Client: A tryptophan in a surface loop stands out at this site on my target, the ribosome maturation factor RimM from a Dehalococcoidia bacterium. I have an antibody Fv to pair with it.

The target sequence, possibly a single domain, is: MTRSERTQAPVTIPDDHVVVGVIIGAWGLRGDVKVQAHSDYPDRFAPGSSVYLDNERCDILRVHGHKVGYVVGLDGVPDRTSAELLRGKTLTVPASELPSLDDDTFFYFDIIDMAVRTTSGESLGRIEEILSSGGNDVYIVRGAGKEVLIPAARDYINEVDVESGVMTVSLPEGYLD

The starting heavy and light chains are: VH: QVQLQQPGTDLVKPGASVKLSCKASGYTFTYNDVHWVKQRPGQGLEWIGNIIPVFDTTNQNEKFKNKATLTVDKSSSTAYMHLSSLTSEDSAVYYCAIDIDILEYWGQGTTLTVSS VL: DIVMTQSQKFMSTSVGDRVSVTCKASQNLYDDLAWYQQKPGQSPKALIYSISSRQSGVPDRFTGSGSGTDFTLTISDVQSEDLTEYFCEQDVGFPYTFGGGTKLEIK

Folding the sequences together gives this model.
């Protein structure tokens, strides 16, 4: 499928999407792109999966590892010239498609009141509520200015240290706007 | 610490097969490609291929298509390369390496000798 | 396949000199050029990636330069431990390919 029209304004991430990677350049001659992955869960980039580029759905055709994450072949990107034009663009997915934390399931009382920090050390507040949904639970973090909603998914949750009472999260650029 | 452990030597007869191993530790094996590289004495390095454990997919140098088969055992964090129909041309040091940067961590290599 | 050519198999130099190892690719590599060092009996060691970026722990005397199809590894103030073999490598496409190597020897 060809890409649809785009605005000239900065790319706005849909409220129900999360960033899973940033295109940092082209690789090879077939239109593959180097992706700095935001997530440690790479089956999101498996061939046959879909991501969004400029808010349009793109199927993933090819993937292999590279030092900066992955090299990904995207449907609709036929050559290196086209791939070079995508440098700096973000790949997103709907939040509903994020994997759950089944292996790291925690009791409610262990999670409530945990301090939440970014991987860069910025404090976001403490977990005051947990919203149950049909997909992932959502942690409501307050106390550092703005309310932040964090899906209980591996793409967001870097580390949960119940003993110290600290949760470390990885958030896409602009998520706190 | 990232480590890739390979047996030091293997001696085999012409026409036989061999399965070379590369045991990984100190990183997430499932998410990082394992590459195999051949080095014959007095000759350069040849990339054989890679295997991506999480996707169970390979990319392979056409030169080695009918010579080498790459597999992984995720439960033991071990990569394998099966070499078939061995000849003296297959006598070489075989390295495994991982691409966290550009082939940053290398095993010590297995010296394969195919007796003539 | 992308052919990587290191035209000099051997180069003579002395401790304290400046030496340049060259590498030519059969097509544009963009940024995807690396340099490796290999000492006798050891596995390759990554020195430079993305043409000019030094790997962690690599001394400042190693510098990479070039663009397109022509690349250079320069060693300033050569040390005795630098008298070994160097390979260039491309990772712009499969199969990855290496240069034939250049061995630095005592003059």
């Amino acid at each position: 499928m060809t890409r649809s029209e785009r605005t000239q304004a900065p790319v706005t991430i849909p409220d129900d999407h999360v960033v899973v990677g940033v295109i940092i350049g082209a690789w090879g001659l077939r239109g593959d792109v180097k992706v700095q992955a935001h997530s440690d869960y790479p089956d999101r980039f498996a061939p046959g999966s879909s991501v969004y580029l400029d808010n349009e759905r793109c199927d993933i055709l090819r993937v292999h590892g590279h030092k900066v994450g992955y090299v990904v072949g995207l449907d609709g990107v036929p050559d290196r010239t086209s791939a070079e034009l995508l440098r700096g663009k973000t790949l997103t997915v709907p939040a509903s498609e994020l994997p759950s934390l089944d292996d790291d399931t925690f009791f409610y009382f262990d999670i409530i009141d945990m301090a939440v920090r970014t991987t860069s050390g910025e404090s976001l507040g403490r977990i005051e509520e947990i919203l149950s949904s049909g997909g992932n639970d959502v942690y409501i973090v307050r106390g550092a200015g703005k309310e932040v909603l964090i899906p209980a998914a591996r793409d967001y949750i870097n580390e949960v240290d119940v003993e110290s009472g600290v949760m470390t999260v990885s958030l896409p650029e602009g998520y706190l706007d | 610490q990232v480590q890739l452990q390979q047996p030091g030597t293997d001696l085999v007869k012409p026409g036989a097969s061999v399965k070379l191993s590369c045991k990984a530790s100190g990183y997430t094996f499932t998410y990082n490609d394992v590459h195999w590289v051949k080095q014959r004495p007095g000759q350069g390095l040849e990339w054989i291929g890679n295997i991506i454990p999480v996707f169970d997919t390979t990319n392979q140098n056409e030169k080695f298509k009918n010579k080498a088969t790459l597999t992984v055992d995720k439960s033991s964090s071990t990569a394998y390369m099966h070499l078939s129909s061995l000849t003296s041309e297959d006598s070489a040091v075989y390295y495994c390496a991982i691409d966290i940067d550009i082939l940053e961590y290398w095993g010590q290599g297995t010296t394969l000798t195919v007796s003539s | 396949d992308i052919v990587m050519t290191q035209s000099q198999k051997f180069m003579s130099t002395s401790v304290g000199d400046r030496v340049s190892v060259t590498c030519k690719a059969s097509q544009n590599l963009y940024d995807d050029l690396a340099w490796y060092q290999q000492k006798p009996g050891q596995s390759p060691k990554a020195l430079i990636y993305s043409i000019s970026s030094r790997q962690s722990g690599v001394p400042d005397r190693f510098t990479g330069s070039g663009s397109g199809t022509d690349f250079t590894l320069t060693i300033s103030d050569v040390q005795s431990e630098d008298l070994t073999e160097y390979f260039c490598e491309q990772d712009v496409g499969f199969p990855y390919t290496f240069g034939g190597g250049t061995k630095l020897e005592i003059k």

Consultant: All structures and binding outcomes here come from computation, not measurement. Numbering runs sequentially along each chain, without an antibody scheme. I label antibody residues heavy or light, and compare each variant with the reference, the best design up to that point.

Client: What does light V92F, in CDR-L3, do?

Consultant: The starting design has no reliable pose, so light Val92 has no contacts to describe. The replacement is predicted to boost binding greatly and becomes the reference. Light Phe92 lies against target Gly28 and Leu29 and forms a backbone-to-backbone hydrogen bond with Gly28. Glycine leaves the loop's backbone exposed, which probably lets a flat ring settle there while reaching the leucine.

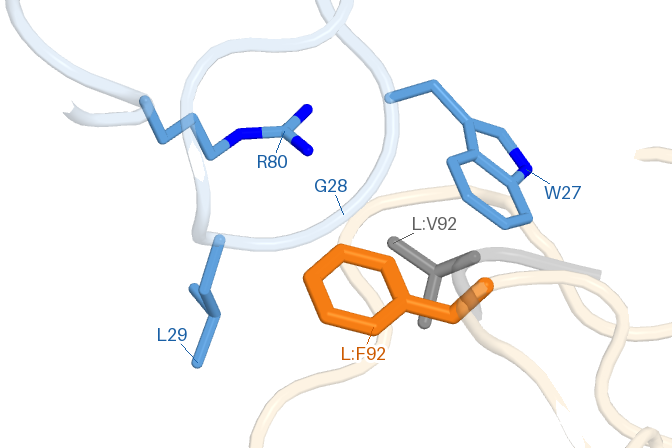
Light V92F near target Trp27, Gly28, Leu29 and Arg80, with the old side chain gray, the new one orange and target residues blue. Throughout, dashed lines are the polar contacts of just the one model drawn; some don't hold up in repeat predictions, and the text doesn't count them.

Client: And light Y30D, in CDR-L1?

Consultant: Light Tyr30 rests against Arg80, in a target helix. The replacement is predicted to be neutral, so the tyrosine stays. The aspartate forms a salt bridge with Arg80, and light Phe92 gains contact with that arginine too. However, the new negative charge sits near target Glu84, and repulsion may cancel the gain.

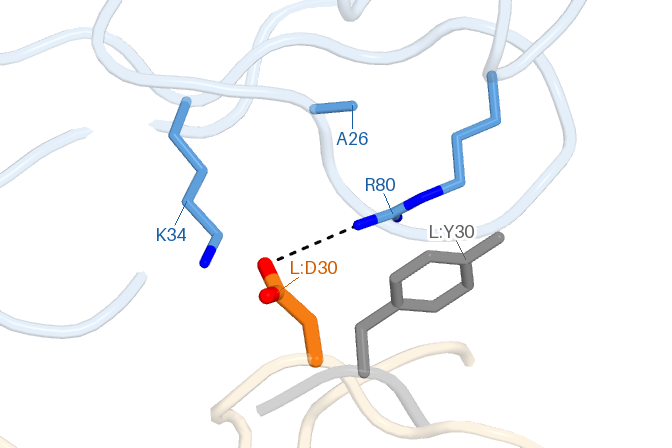
Light Y30D with target Ala26, Lys34 and Arg80.

Client: How about light F94T, in CDR-L3?

Consultant: Light Phe94 packs against target Trp27 and His64. With threonine, the antibody is predicted to bind more weakly. The smaller side chain only grazes Trp27, and two hydrogen bonds disappear: light Asp91 to target His66, and light Phe92 to target Gly28. The ring at light 94 may help seat the whole loop.

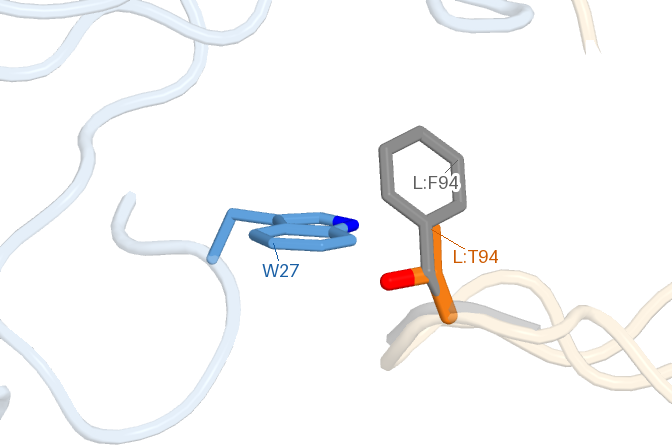
Light F94T beside target Trp27, with the earlier binder overlaid on the new pose.

Client: What happens with light G93Q, next door?

Consultant: Light Gly93 has only marginal contact with target Trp27. Binding is predicted to stay about the same, and the glycine is kept. Glutamine also just brushes Trp27, so the position seems to have room for a side chain, though this one finds no useful partner.

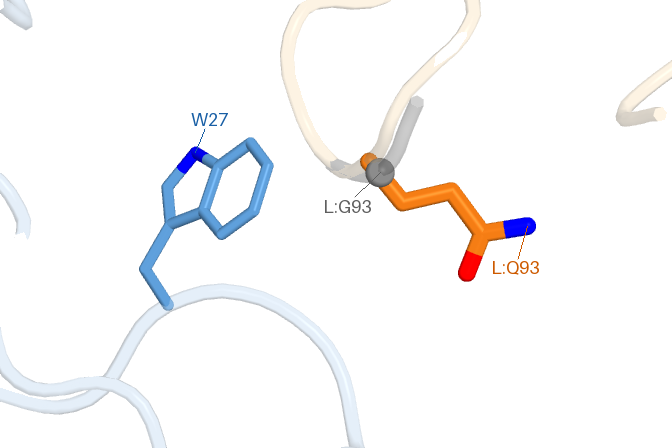
Light G93Q beside target Trp27.

Client: What about light F92W?

Consultant: Light Phe92 covers target Gly28 and Leu29, with its backbone bonded to Gly28. Tryptophan is predicted to destabilize the complex. It keeps those interactions, adds a backbone hydrogen bond to target Trp27 and reaches Arg80, so the contacts do not explain the result. The larger ring might fit with some strain. Phenylalanine stays.

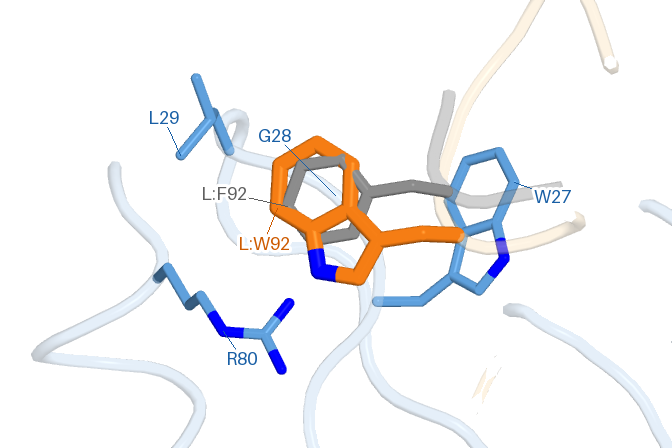
Light F92W with target Trp27, Gly28, Leu29 and Arg80.

Client: On the heavy chain, how does D99E fare?

Consultant: Heavy Asp99, in CDR-H3, skims target His66 and Lys67. This replacement is predicted to diminish binding. Glutamate makes only faint contact with those residues and target Gly65, while light Asp91 loses its hydrogen bonds to His66. The longer acid probably disturbs its neighbors without gaining a salt bridge of its own.

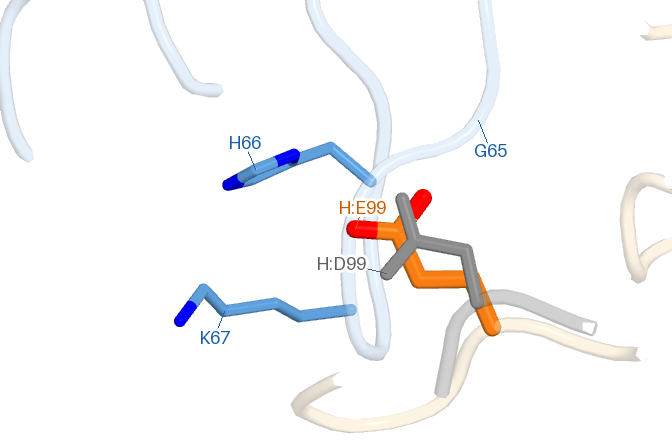
Heavy D99E with target Gly65, His66 and Lys67.

Client: And heavy I100T, in the same loop?

Consultant: Heavy Ile100 has no consistent contact with the target. Threonine here is predicted to be deleterious. Its backbone bonds to that of target Lys67, and heavy Asp101 now packs against that lysine, but light Asp91 again loses its hydrogen bonds to target His66. Isoleucine may support a loop shape that preserves them.

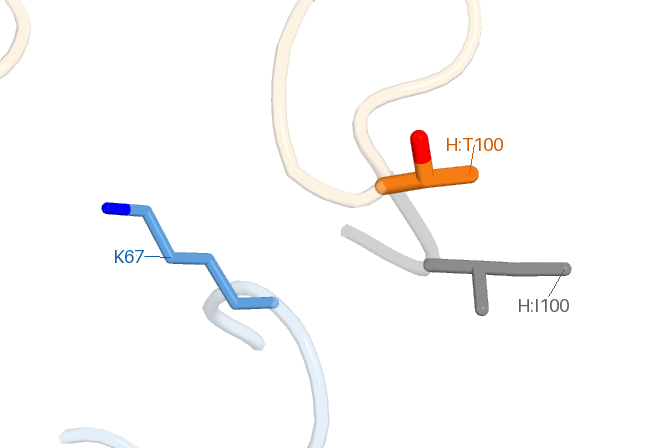
Heavy I100T beside target Lys67.

Client: What does reversing a charge with heavy D101R do?

Consultant: Heavy Asp101 lightly touches target Lys67 and Val68. Weaker binding is predicted for the variant. Arginine does pack against Val68, but placing a positive charge near Lys67 plausibly costs more than that contact returns. The aspartate remains.

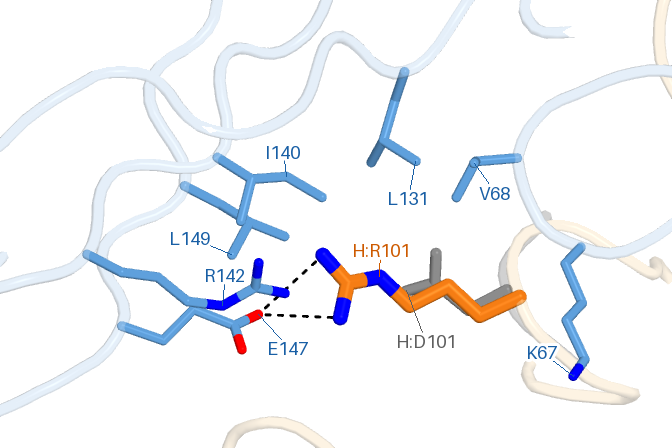
Heavy D101R with target Lys67, Val68, Leu131, Ile140, Arg142, Glu147 and Leu149, the earlier binder overlaid on the new pose.

Client: How does light F94G compare with the reference?

Consultant: It removes the ring that meets target Trp27 and His64, and is predicted to destabilize the complex. Glycine scarcely reaches Trp27. Light Tyr30 picks up target Leu29, but heavy Asp33 loses its hydrogen bond to the backbone of target Gly65, and light Phe92 loses its bond to target Gly28. The vacancy seems to unsettle both chains.

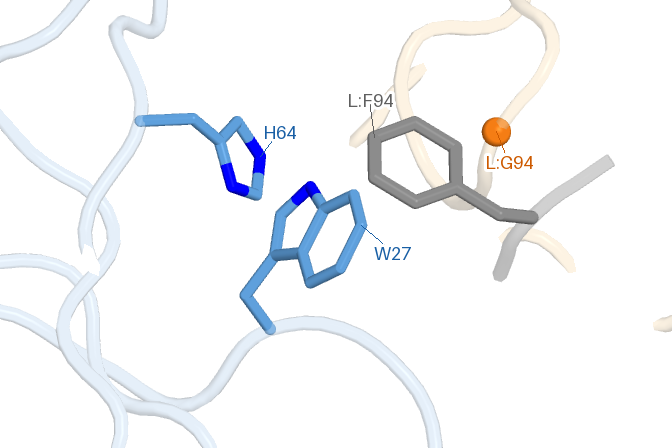
Light F94G with target Trp27 and His64.

Client: And light F94N?

Consultant: The same phenylalanine, lying against target Trp27 and His64, gives way to an amide. This is predicted to diminish binding. Asparagine hardly touches Trp27, and a new hydrogen bond from heavy Asn50 to the backbone of target Gly65 does not compensate. Threonine, glycine and asparagine all forfeit the packing, suggesting that these target rings favor a large, probably aromatic, partner.

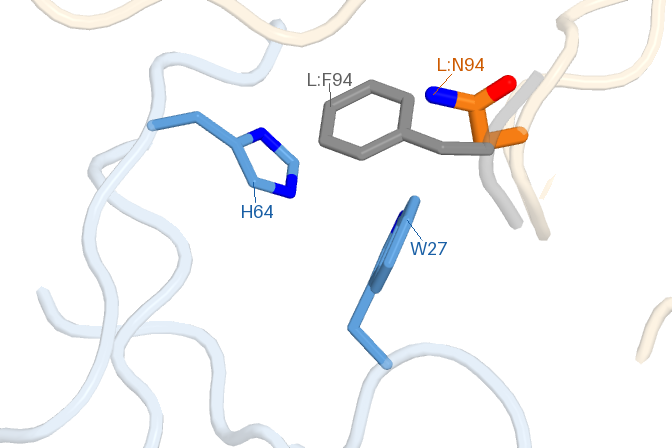
Light F94N with target Trp27 and His64.

Client: What about heavy D99N?

Consultant: Heavy Asp99 is only in glancing contact with target His66 and Lys67. The variant is predicted to bind more tightly and becomes the reference, carrying light V92F with it. Asparagine packs against Lys67, which here forms salt bridges with heavy Glu104, light Glu89 and light Asp91. A further acid probably crowds that cluster with negative charge, whereas an amide of similar size avoids the repulsion. That reading also fits the result with glutamate.

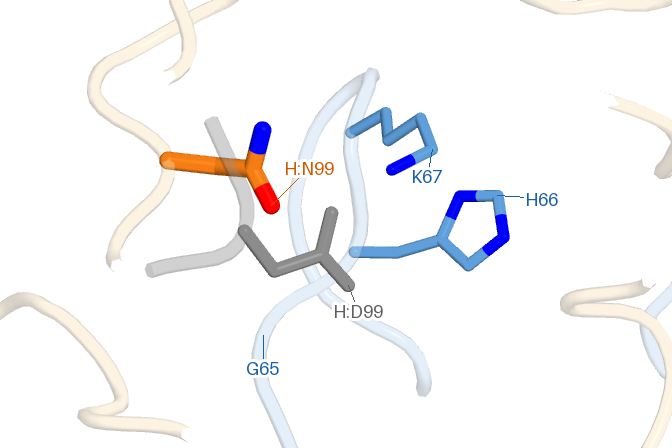
Heavy D99N with target Gly65, His66 and Lys67.

Client: How does heavy T57V, in CDR-H2, turn out?

Consultant: Heavy Thr57 grazes Val63, on a target strand. The replacement is predicted to be deleterious, so threonine stays. Valine makes no lasting target contact, and although heavy Phe55 gains target Pro42, light Tyr96 loses its packing against target Trp27. The hydroxyl may help position the loop, but the link to the light chain is unclear.

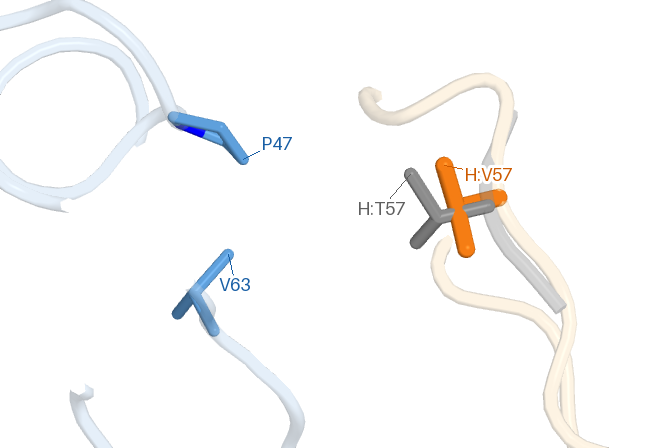
Heavy T57V with target Pro47 and Val63.

Client: And heavy I102V, in CDR-H3?

Consultant: Heavy Ile102 just reaches target Lys67. Shortening it is predicted to be neutral, and the reference stands. Valine brushes Lys67 and Val68. Heavy Phe55 gains contact with target Pro42, while light Phe92 loses its backbone bond to target Gly28. These shifts may offset each other, and the missing methyl group seems to matter little.

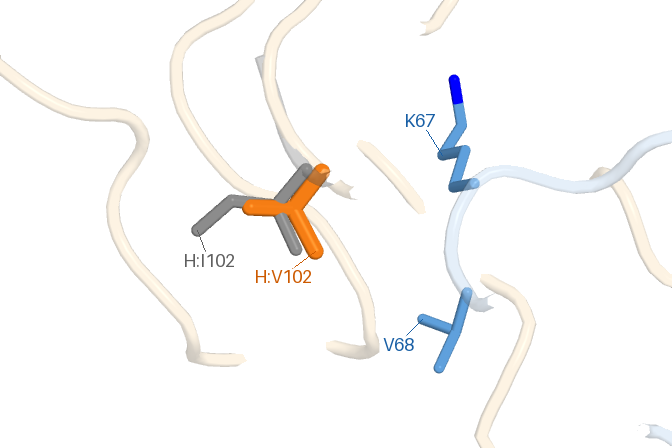
Heavy I102V with target Lys67 and Val68, the earlier binder overlaid on the new pose.

Client: What does heavy V34T, in CDR-H1, do?

Consultant: Heavy Val34 makes no regular contact with the target. Threonine is predicted to diminish binding. It does not engage the target either, but heavy Phe55 trades target Pro47 for Tyr70. The effect is presumably indirect, perhaps because a polar group disturbs the packing beneath the heavy loops.

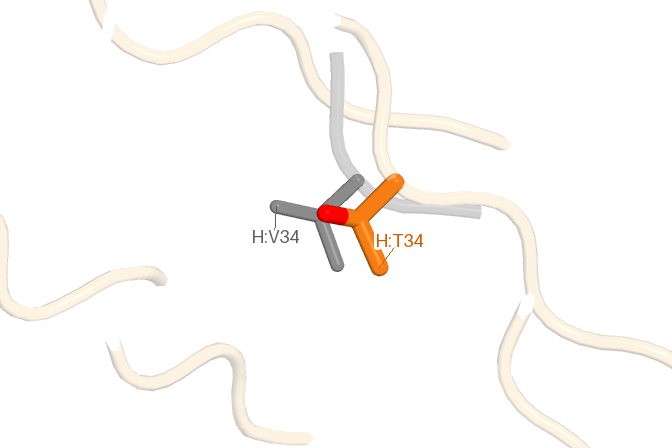
Heavy V34T, with no target residue near enough to show.

Client: Which design is best overall?

Consultant: The one combining light V92F and heavy D99N. It is predicted to bind far more tightly than the start, with moderate confidence in the modelled interface.

Its sequences are: VH: QVQLQQPGTDLVKPGASVKLSCKASGYTFTYNDVHWVKQRPGQGLEWIGNIIPVFDTTNQNEKFKNKATLTVDKSSSTAYMHLSSLTSEDSAVYYCAINIDILEYWGQGTTLTVSS VL: DIVMTQSQKFMSTSVGDRVSVTCKASQNLYDDLAWYQQKPGQSPKALIYSISSRQSGVPDRFTGSGSGTDFTLTISDVQSEDLTEYFCEQDFGFPYTFGGGTKLEIK

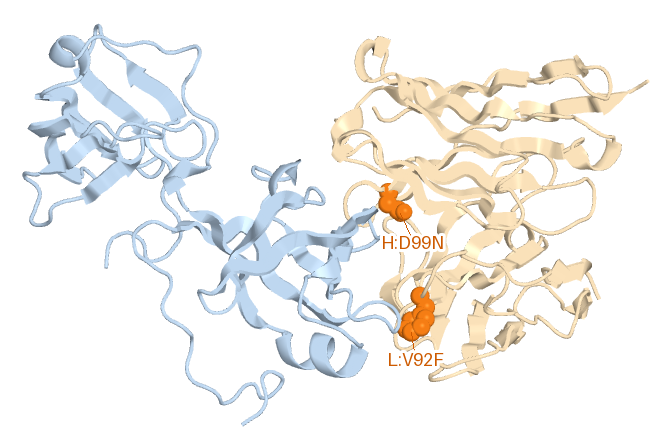
The whole final complex, with the target pale blue, the antibody pale orange and side chains differing from the start as orange spheres.

Client: So what does this target want from a binder?

Consultant: The predictions favor aromatic rings along the target loop from Trp27 to Leu29. Light Phe92 covers Gly28 and Leu29, light Phe94 meets Trp27 and His64, and light Tyr96 also packs against Trp27.

They also favor a polar pocket for target Lys67: acids at heavy 104, light 89 and light 91, a hydrogen bond from light Tyr36, and a neutral amide at heavy 99. Light Asp91 additionally bonds to target His66, and every variant that loses this link is predicted to bind more weakly.

Around these, heavy Phe55 spreads over target Asp43, Phe45, Ala46, Pro47 and Val63, heavy Asp33 bonds to the backbone of target Gly65, and light Asp32 pairs with target Lys34. These contacts are modelled, but no variant tests those positions directly.

The predictions argue against small side chains at light 94, tryptophan at light 92, an acid at heavy 99 and arginine at heavy 101. They also favor keeping heavy Val34, Thr57 and Ile100, which seem to matter despite little or no contact with the target.